Side-chain swaps in a minibinder against a DUF4351 domain-containing protein

The target is a DUF4351 domain-containing protein from Cyanobacteriota.

Target sequence: MTPAVVKPSSWLTTGIRVEKVNNLNLFKFTDELGLRMQELLDKKKADSLTPEEAAQLEAIGELDVIFSYINAIIASQA

Starting binder sequence: MIDFELIFEEVFERMMLKYSGLDPESLKIVRREWRKLFKEFKAARKNGPSPEKEQAEIRLVLFFIVIMLDIMDDLAAKQRAREAKRELKQ

Structure prediction before any mutation:
Amino acid sequence: MTPAVVKPSSWLTTGIRVEKVNNLNLFKFTDELGLRMQELLDKKKADSLTPEEAAQLEAIGELDVIFSYINAIIASQA
Amino acid sequence: MIDFELIFEEVFERMMLKYSGLDPESLKIVRREWRKLFKEFKAARKNGPSPEKEQAEIRLVLFFIVIMLDIMDDLAAKQRAREAKRELKQ
Repeated sequence: MTPAVVKPSSWLTTGIRVEKVNNLNLFKFTDELGLRMQELLDKKKADSLTPEEAAQLEAIGELDVIFSYINAIIASQA
Repeated sequence: MIDFELIFEEVFERMMLKYSGLDPESLKIVRREWRKLFKEFKAARKNGPSPEKEQAEIRLVLFFIVIMLDIMDDLAAKQRAREAKRELKQ
């Protein structure tokens, strides 16, 4: 496939899920994307990220920040 | 009831802080595209929120916000490329 340009939107259909927590619908990573993020974080600690892997980690991290902020707003409205 | 319009607006304000280093022309594009996407989000929700469709509406919010994030990331990348070219000439 052609994931040469990795954007946060790359995972909209396959990397996110909505989970009901305390009757609130909150965003979570799928298990697959969560494991990928952990793998990239481990490589970063080992100083072994390629430029492509660094771009992936940044895009996943941006999505994580957005999820966390949206989830916080949802929780504050409850 | 979840205020999806508030979520959209507050997330955008946070994104504007993160990308405050974009040049003025890029910031004009960002504001224009955000306004366009916000109108499209509101049109997609035209008949109001429905408890049976809450999960779909939350996904819609995420969809439009992430499209906006892609636009801002693209503008930031183009700006970095222009800055890198100037440094090579010097």

All structures and effects on binding described here are computed predictions, not laboratory measurements.

1. The first variant combines the binder swaps K18L, Y19I, I58Q and L69G. K18 and Y19 graze target E62, I58 packs against target N25 and F27, and L69 meets target P8 and E62. The predicted effect is strongly negative, so the starting design remains the baseline. No reliable pose emerges. Removing two hydrophobic contact residues and placing glycine in a helix are plausible causes.

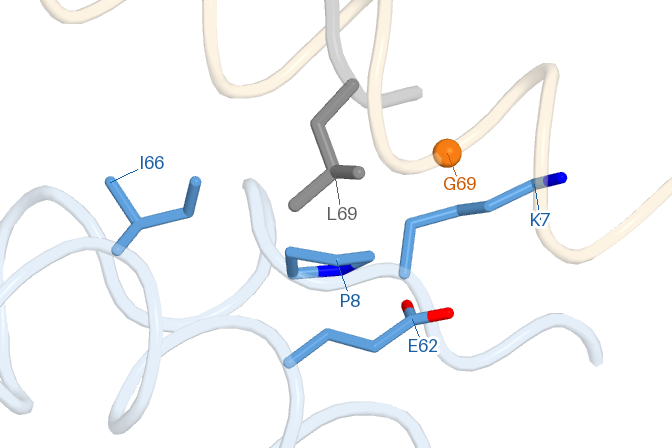
L69G, overlaid on the earlier pose, near target P8 and E62 (old side chain gray, new orange, target blue). Each close-up shows one of several predicted models, with close polar atoms joined by dashes; the text follows the consensus of the predictions, so the two can differ.

2. Q55V replaces a helix 3 glutamine resting on target V18. It is predicted to improve binding and becomes the baseline. Valine keeps that contact and adds target N25, probably suiting the nonpolar V18 better than an amide does.

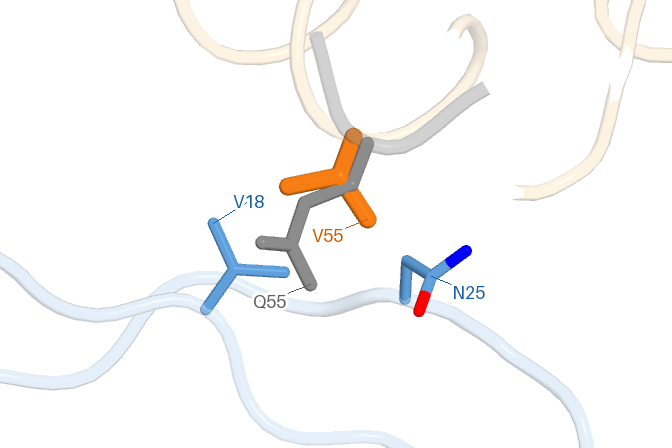
Q55V with target V18 and N25.

3. V66L enlarges a residue that sits against target P8, S9 and L12. The variant scores below the baseline and is dropped. Leucine keeps the same partners, but binder M15, I58 and I65 lose contacts while E10 and V11 gain some, suggesting that the extra bulk shifts the fit.

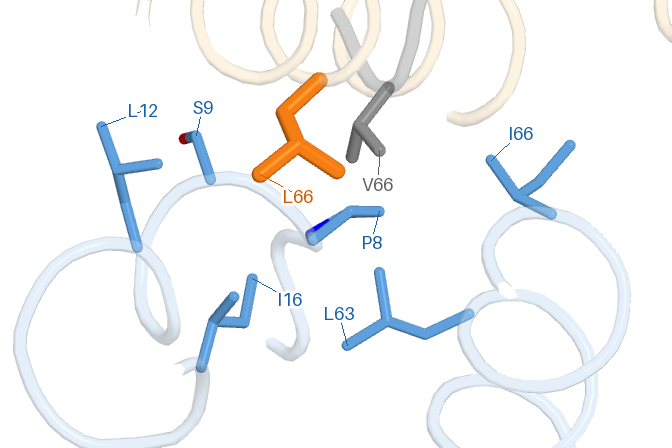
V66L with target P8, S9 and L12.

4. V11A and R14Q alter helix 1 residues lying on target Y69. The pair is predicted to diminish binding and is not kept. Both still reach Y69, so the contacts offer no clear explanation, though alanine buries less surface than valine.

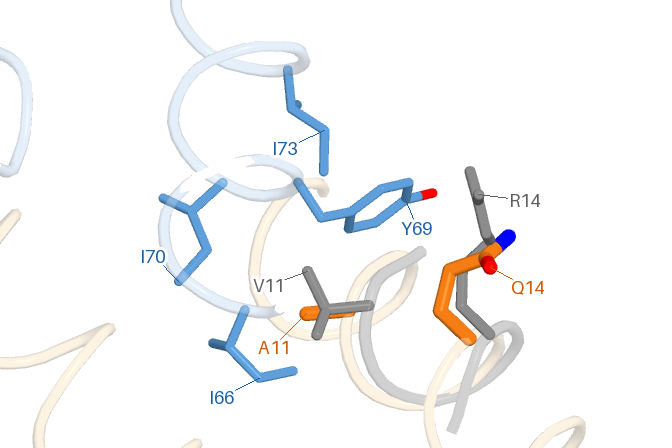
V11A and R14Q around target Y69.

5. R59Q changes an arginine that touches target V18 and, in this baseline, hydrogen-bonds to the backbone of target L12 and I16. The predicted effect is negative, and R59 stays. Glutamine retains only the V18 contact, apparently giving up the bonds with too little in return.

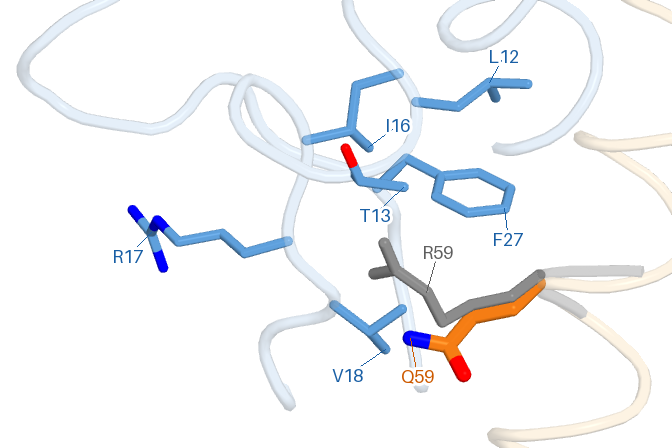
R59Q with target L12, I16 and V18.

6. R59L swaps the same arginine, alongside D74E at a position with no stable target contact. This variant also scores below the baseline and is discarded. L59 touches target V18, and E74 finds no partner. The lost backbone bonds may again matter in this setting.

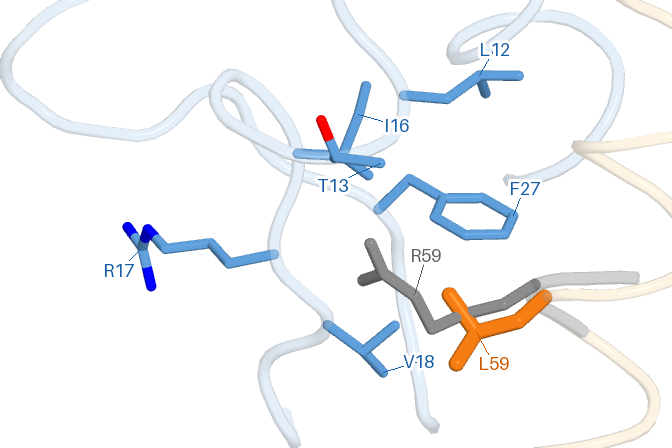
R59L with target L12, I16 and V18.

7. K28R lies in helix 2, off the interface, while I58L changes a residue contacting target N25, F27 and I74. Together they are predicted to boost binding greatly, and both enter the baseline. L58 keeps those partners, binder L62 gains target F67, and binder V11 gains target I70. Leucine may seat helix 3 better, although its effect is not separated from that of R28, which makes no steady contact.

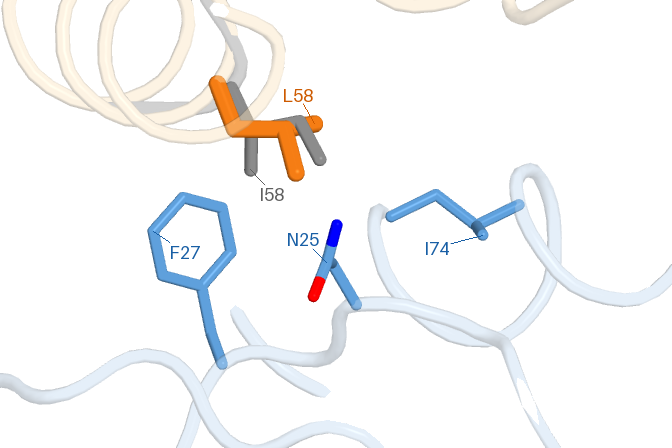
I58L with target N25, F27 and I74.

8. R14Q, K18R, R59L and D73V come together. R14 lies on target Y69, K18 brushes target V65, R59 bonds to the backbone of target I16, and D73 sits near the like-charged target E62. The predicted effect is positive, and all four are carried forward. R18 forms a salt bridge with E62 and packs against V65, V73 meets target P8, and binder R80 pairs with target E58. Q14 stays on Y69, while L59 makes only glancing contacts. Since R14Q and R59L both appeared in lower-scoring variants, better charge matching around E62 is the likelier explanation.

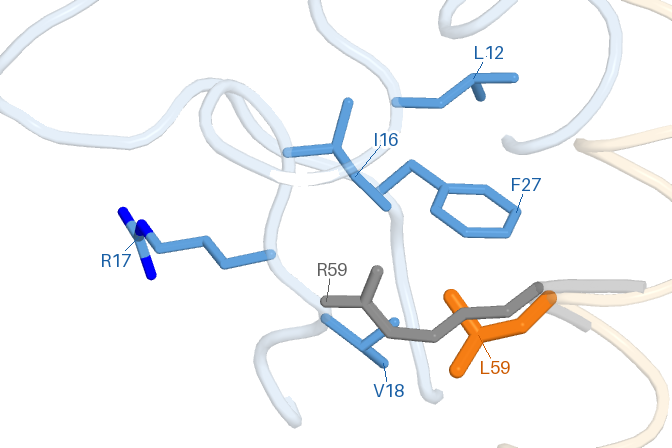
R59L with target I16, V18 and F27.

9. R18K changes the arginine paired with target E62 and resting on target V65, and L69Q changes a leucine against target P8, E62 and I66. The variant is predicted to impair binding severely and is rejected. K18 keeps the salt bridge but loses V65, while Q69 adds hydrogen bonds to E62. Those bonds may not repay the cost of burying an amide among nonpolar groups.

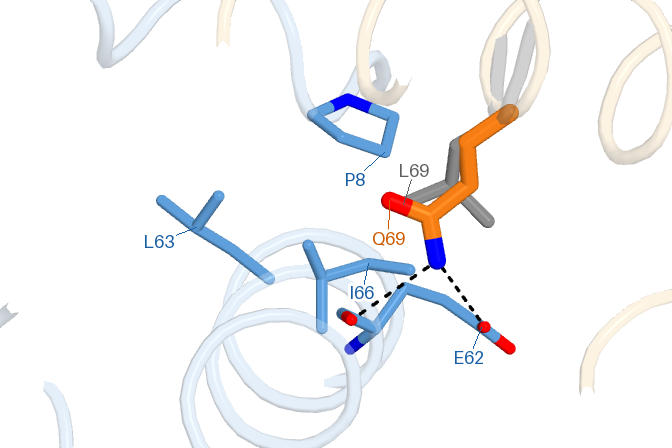
L69Q with target P8, E62 and I66.

10. L69V shortens the same leucine, and R86E reverses a charge away from the interface. The pair is predicted to be helpful and becomes the baseline. V69 touches only target I66, and E86 has no steady partner. Binder I2 and A77 gain target I74 and V5, respectively, while V11 and M15 each lose a contact. A smaller nonpolar residue may let the helices settle differently, but the charge change could also contribute.

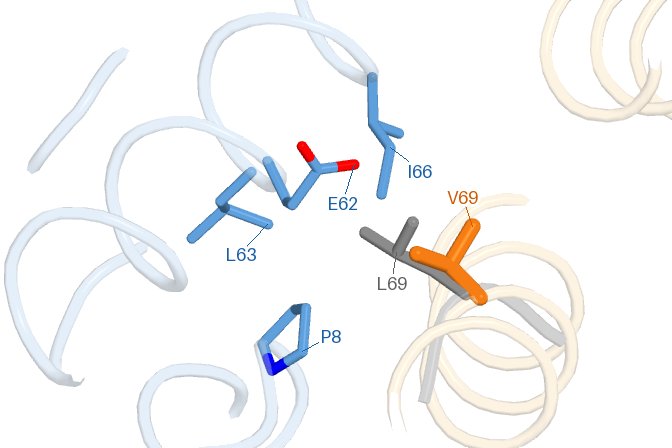
L69V with target P8, E62 and I66.

11. Y19H replaces a tyrosine hydrogen-bonded to target E62, and I65L an isoleucine on target I66 and I70. The predicted effect is negative, so neither is kept. H19 preserves the bond, but L65 loses I66, and binder A77 leaves target V5. Isoleucine's shape may fit better here.

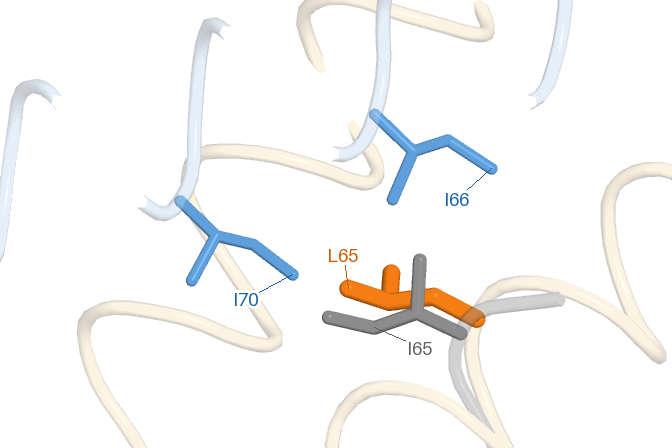
I65L with target I66 and I70.

12. This variant carries I7V, E10S, F63H and V66L. I7 contacts target I70 and I73, E10 grazes target I73, and F63 and V66 share target L12. It scores far below the baseline and is dropped. The complex cannot be modelled with confidence. V66L was unfavorable alone, and trimming I7 and making position 63 polar could compound that.

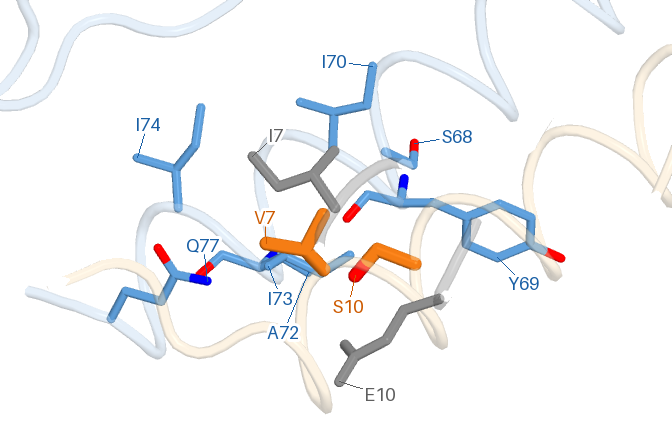
I7V and E10S, overlaid on the earlier pose, near target I70 and I73.

13. D3G, I7R, E54D and F63L are combined. The D3 backbone bonds to target Q77, I7 covers target I70 and I73, E54 bonds to target N25, and F63 rests on target L12. The set is predicted to be very harmful and is discarded. Both hydrogen bonds disappear, R7 loses I70, and L63 only skims L12. The penalty probably reflects several of these losses.

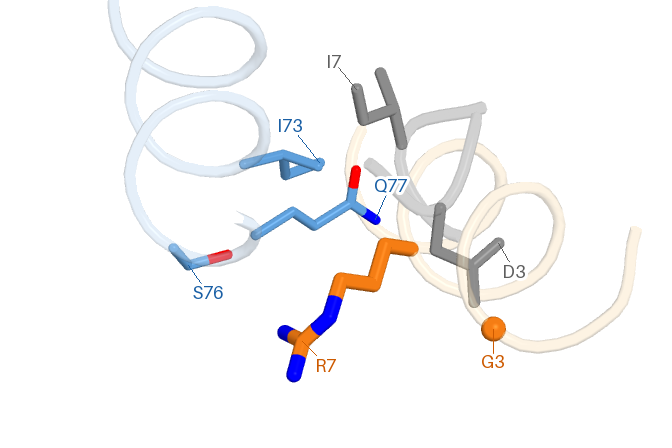
I7R and D3G near target I73 and Q77, with the old binder overlaid on the new pose.

14. Q14R and M15L alter residues on target Y69, V55E one on target V18, and V73I one on target P8. The predicted effect is strongly negative, and the baseline stands. With no dependable pose the cause is uncertain, though a charge beside V18 would oppose the nonpolar preference suggested by Q55V.

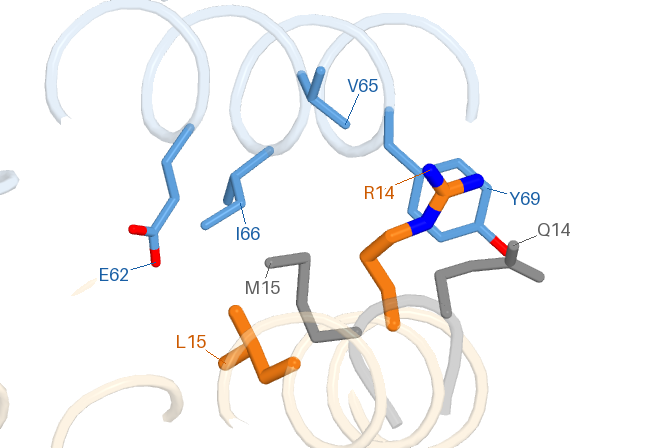
Q14R and M15L near target V65, I66 and Y69.

15. L6A and D74E change residues that lightly touch target Q77 and K7, respectively. The pair is predicted to be harmless but no better, and is not adopted. E74 gains a salt bridge with K7, while binder I2 loses target I74. A salt bridge at the rim may be worth little, or the changes may cancel.

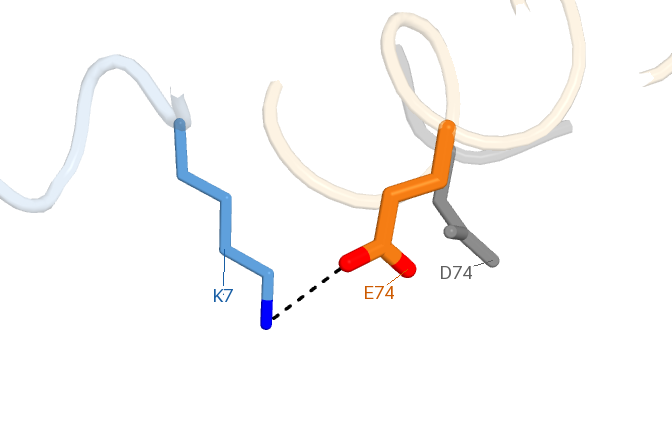
D74E with target K7.

16. R18H alone replaces the arginine engaging target E62 and V65. It is predicted to diminish binding, so R18 stays. Histidine hydrogen-bonds to E62 but loses the salt bridge and the V65 contact, suggesting that both charge and reach matter.

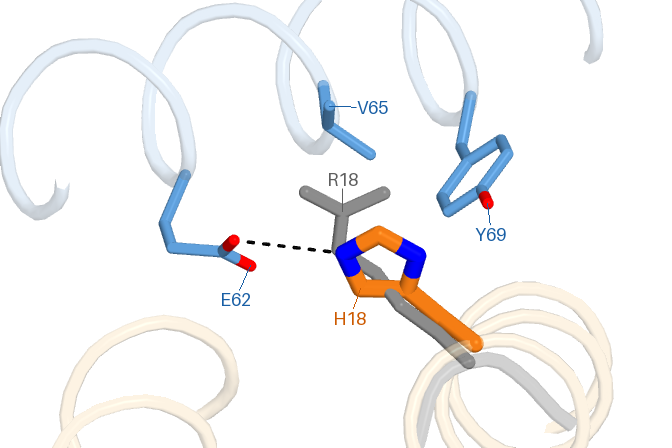
R18H with target E62 and V65.

17. I65M changes the residue on target I66 and I70, and I67R one that brushes target S9. The variant is predicted to impair binding sharply and is rejected. No trustworthy pose is found. Methionine may fit the patch poorly, or arginine may disturb the binder's own packing.

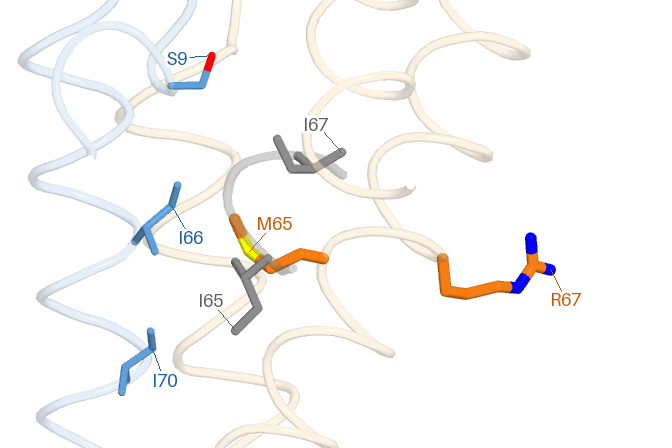
I67R and I65M, overlaid on the earlier pose, near target S9, I66 and I70.

18. I7V, E10R, V11A and M68A are tried together. I7 lies on target I70 and I73, E10 grazes target I73, V11 meets target Y69, and M68 has no stable target contact. The variant scores below the baseline and is not kept. R10 packs against I73, but V7 loses I70 and A11 loses Y69. Shorter side chains probably cover this hydrophobic face less well.

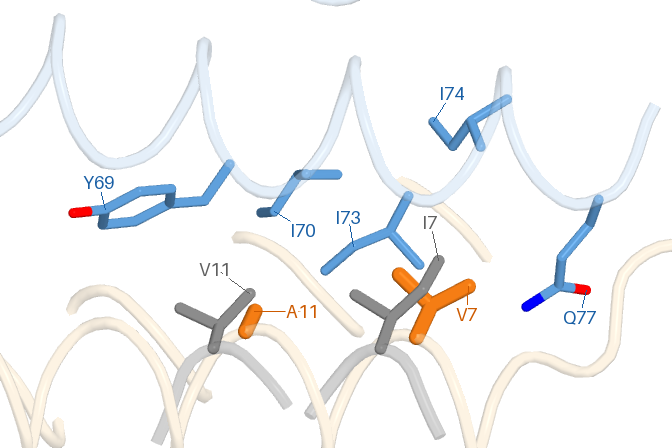
I7V and V11A with target Y69, I70 and I73.

The best design is variant 10, carrying R14Q, K18R, K28R, Q55V, I58L, R59L, L69V, D73V and R86E. It has a confidently modelled interface and is predicted to bind far better than the starting design.

Final binder sequence: MIDFELIFEEVFEQMMLRYSGLDPESLRIVRREWRKLFKEFKAARKNGPSPEKEVAELLLVLFFIVIMVDIMVDLAAKQRAREAKEELKQ

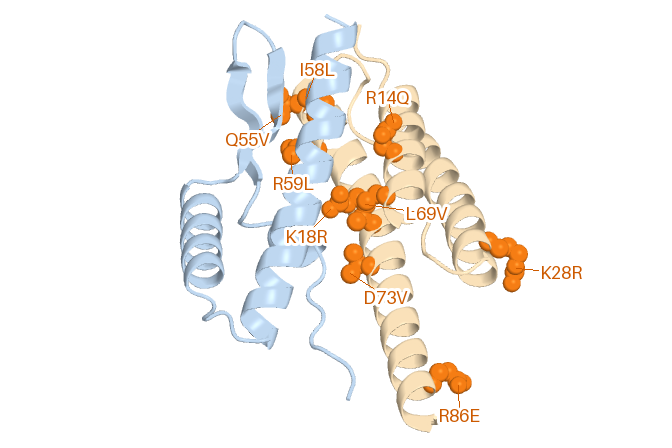
The final complex, with the target pale blue, the binder pale orange and side chains that differ from the start as orange spheres.

The predictions favor a mostly hydrophobic interface with closely matched side-chain sizes. On binder helix 3, V55 and L58 cover the target strands at V18, N25 and F27, while L62, F63 and V66 gather around target L12. Binder I65 and V69 meet target I66, and V73 meets target P8. On helix 1, I7 and V11 supply branched nonpolar side chains for target I70, I73 and Y69.

Among polar contacts, the predictions favor a long, positive residue at binder position 18, facing target E62, and no acid at binder position 73. The best design also keeps hydrogen bonds from binder D3, Y19, E54 and D70 to target Q77, E62, N25 and S9, respectively, though none is tested alone.

Single swaps argue against leucine at binder position 66, histidine at 18, and glutamine at 55 or 59. Combined swaps suggest, less firmly, avoiding shorter side chains at 7 and 11, replacements for I65, and polar residues at 58, 63 and 69, where extra hydrogen bonds need not make up for lost hydrophobic packing.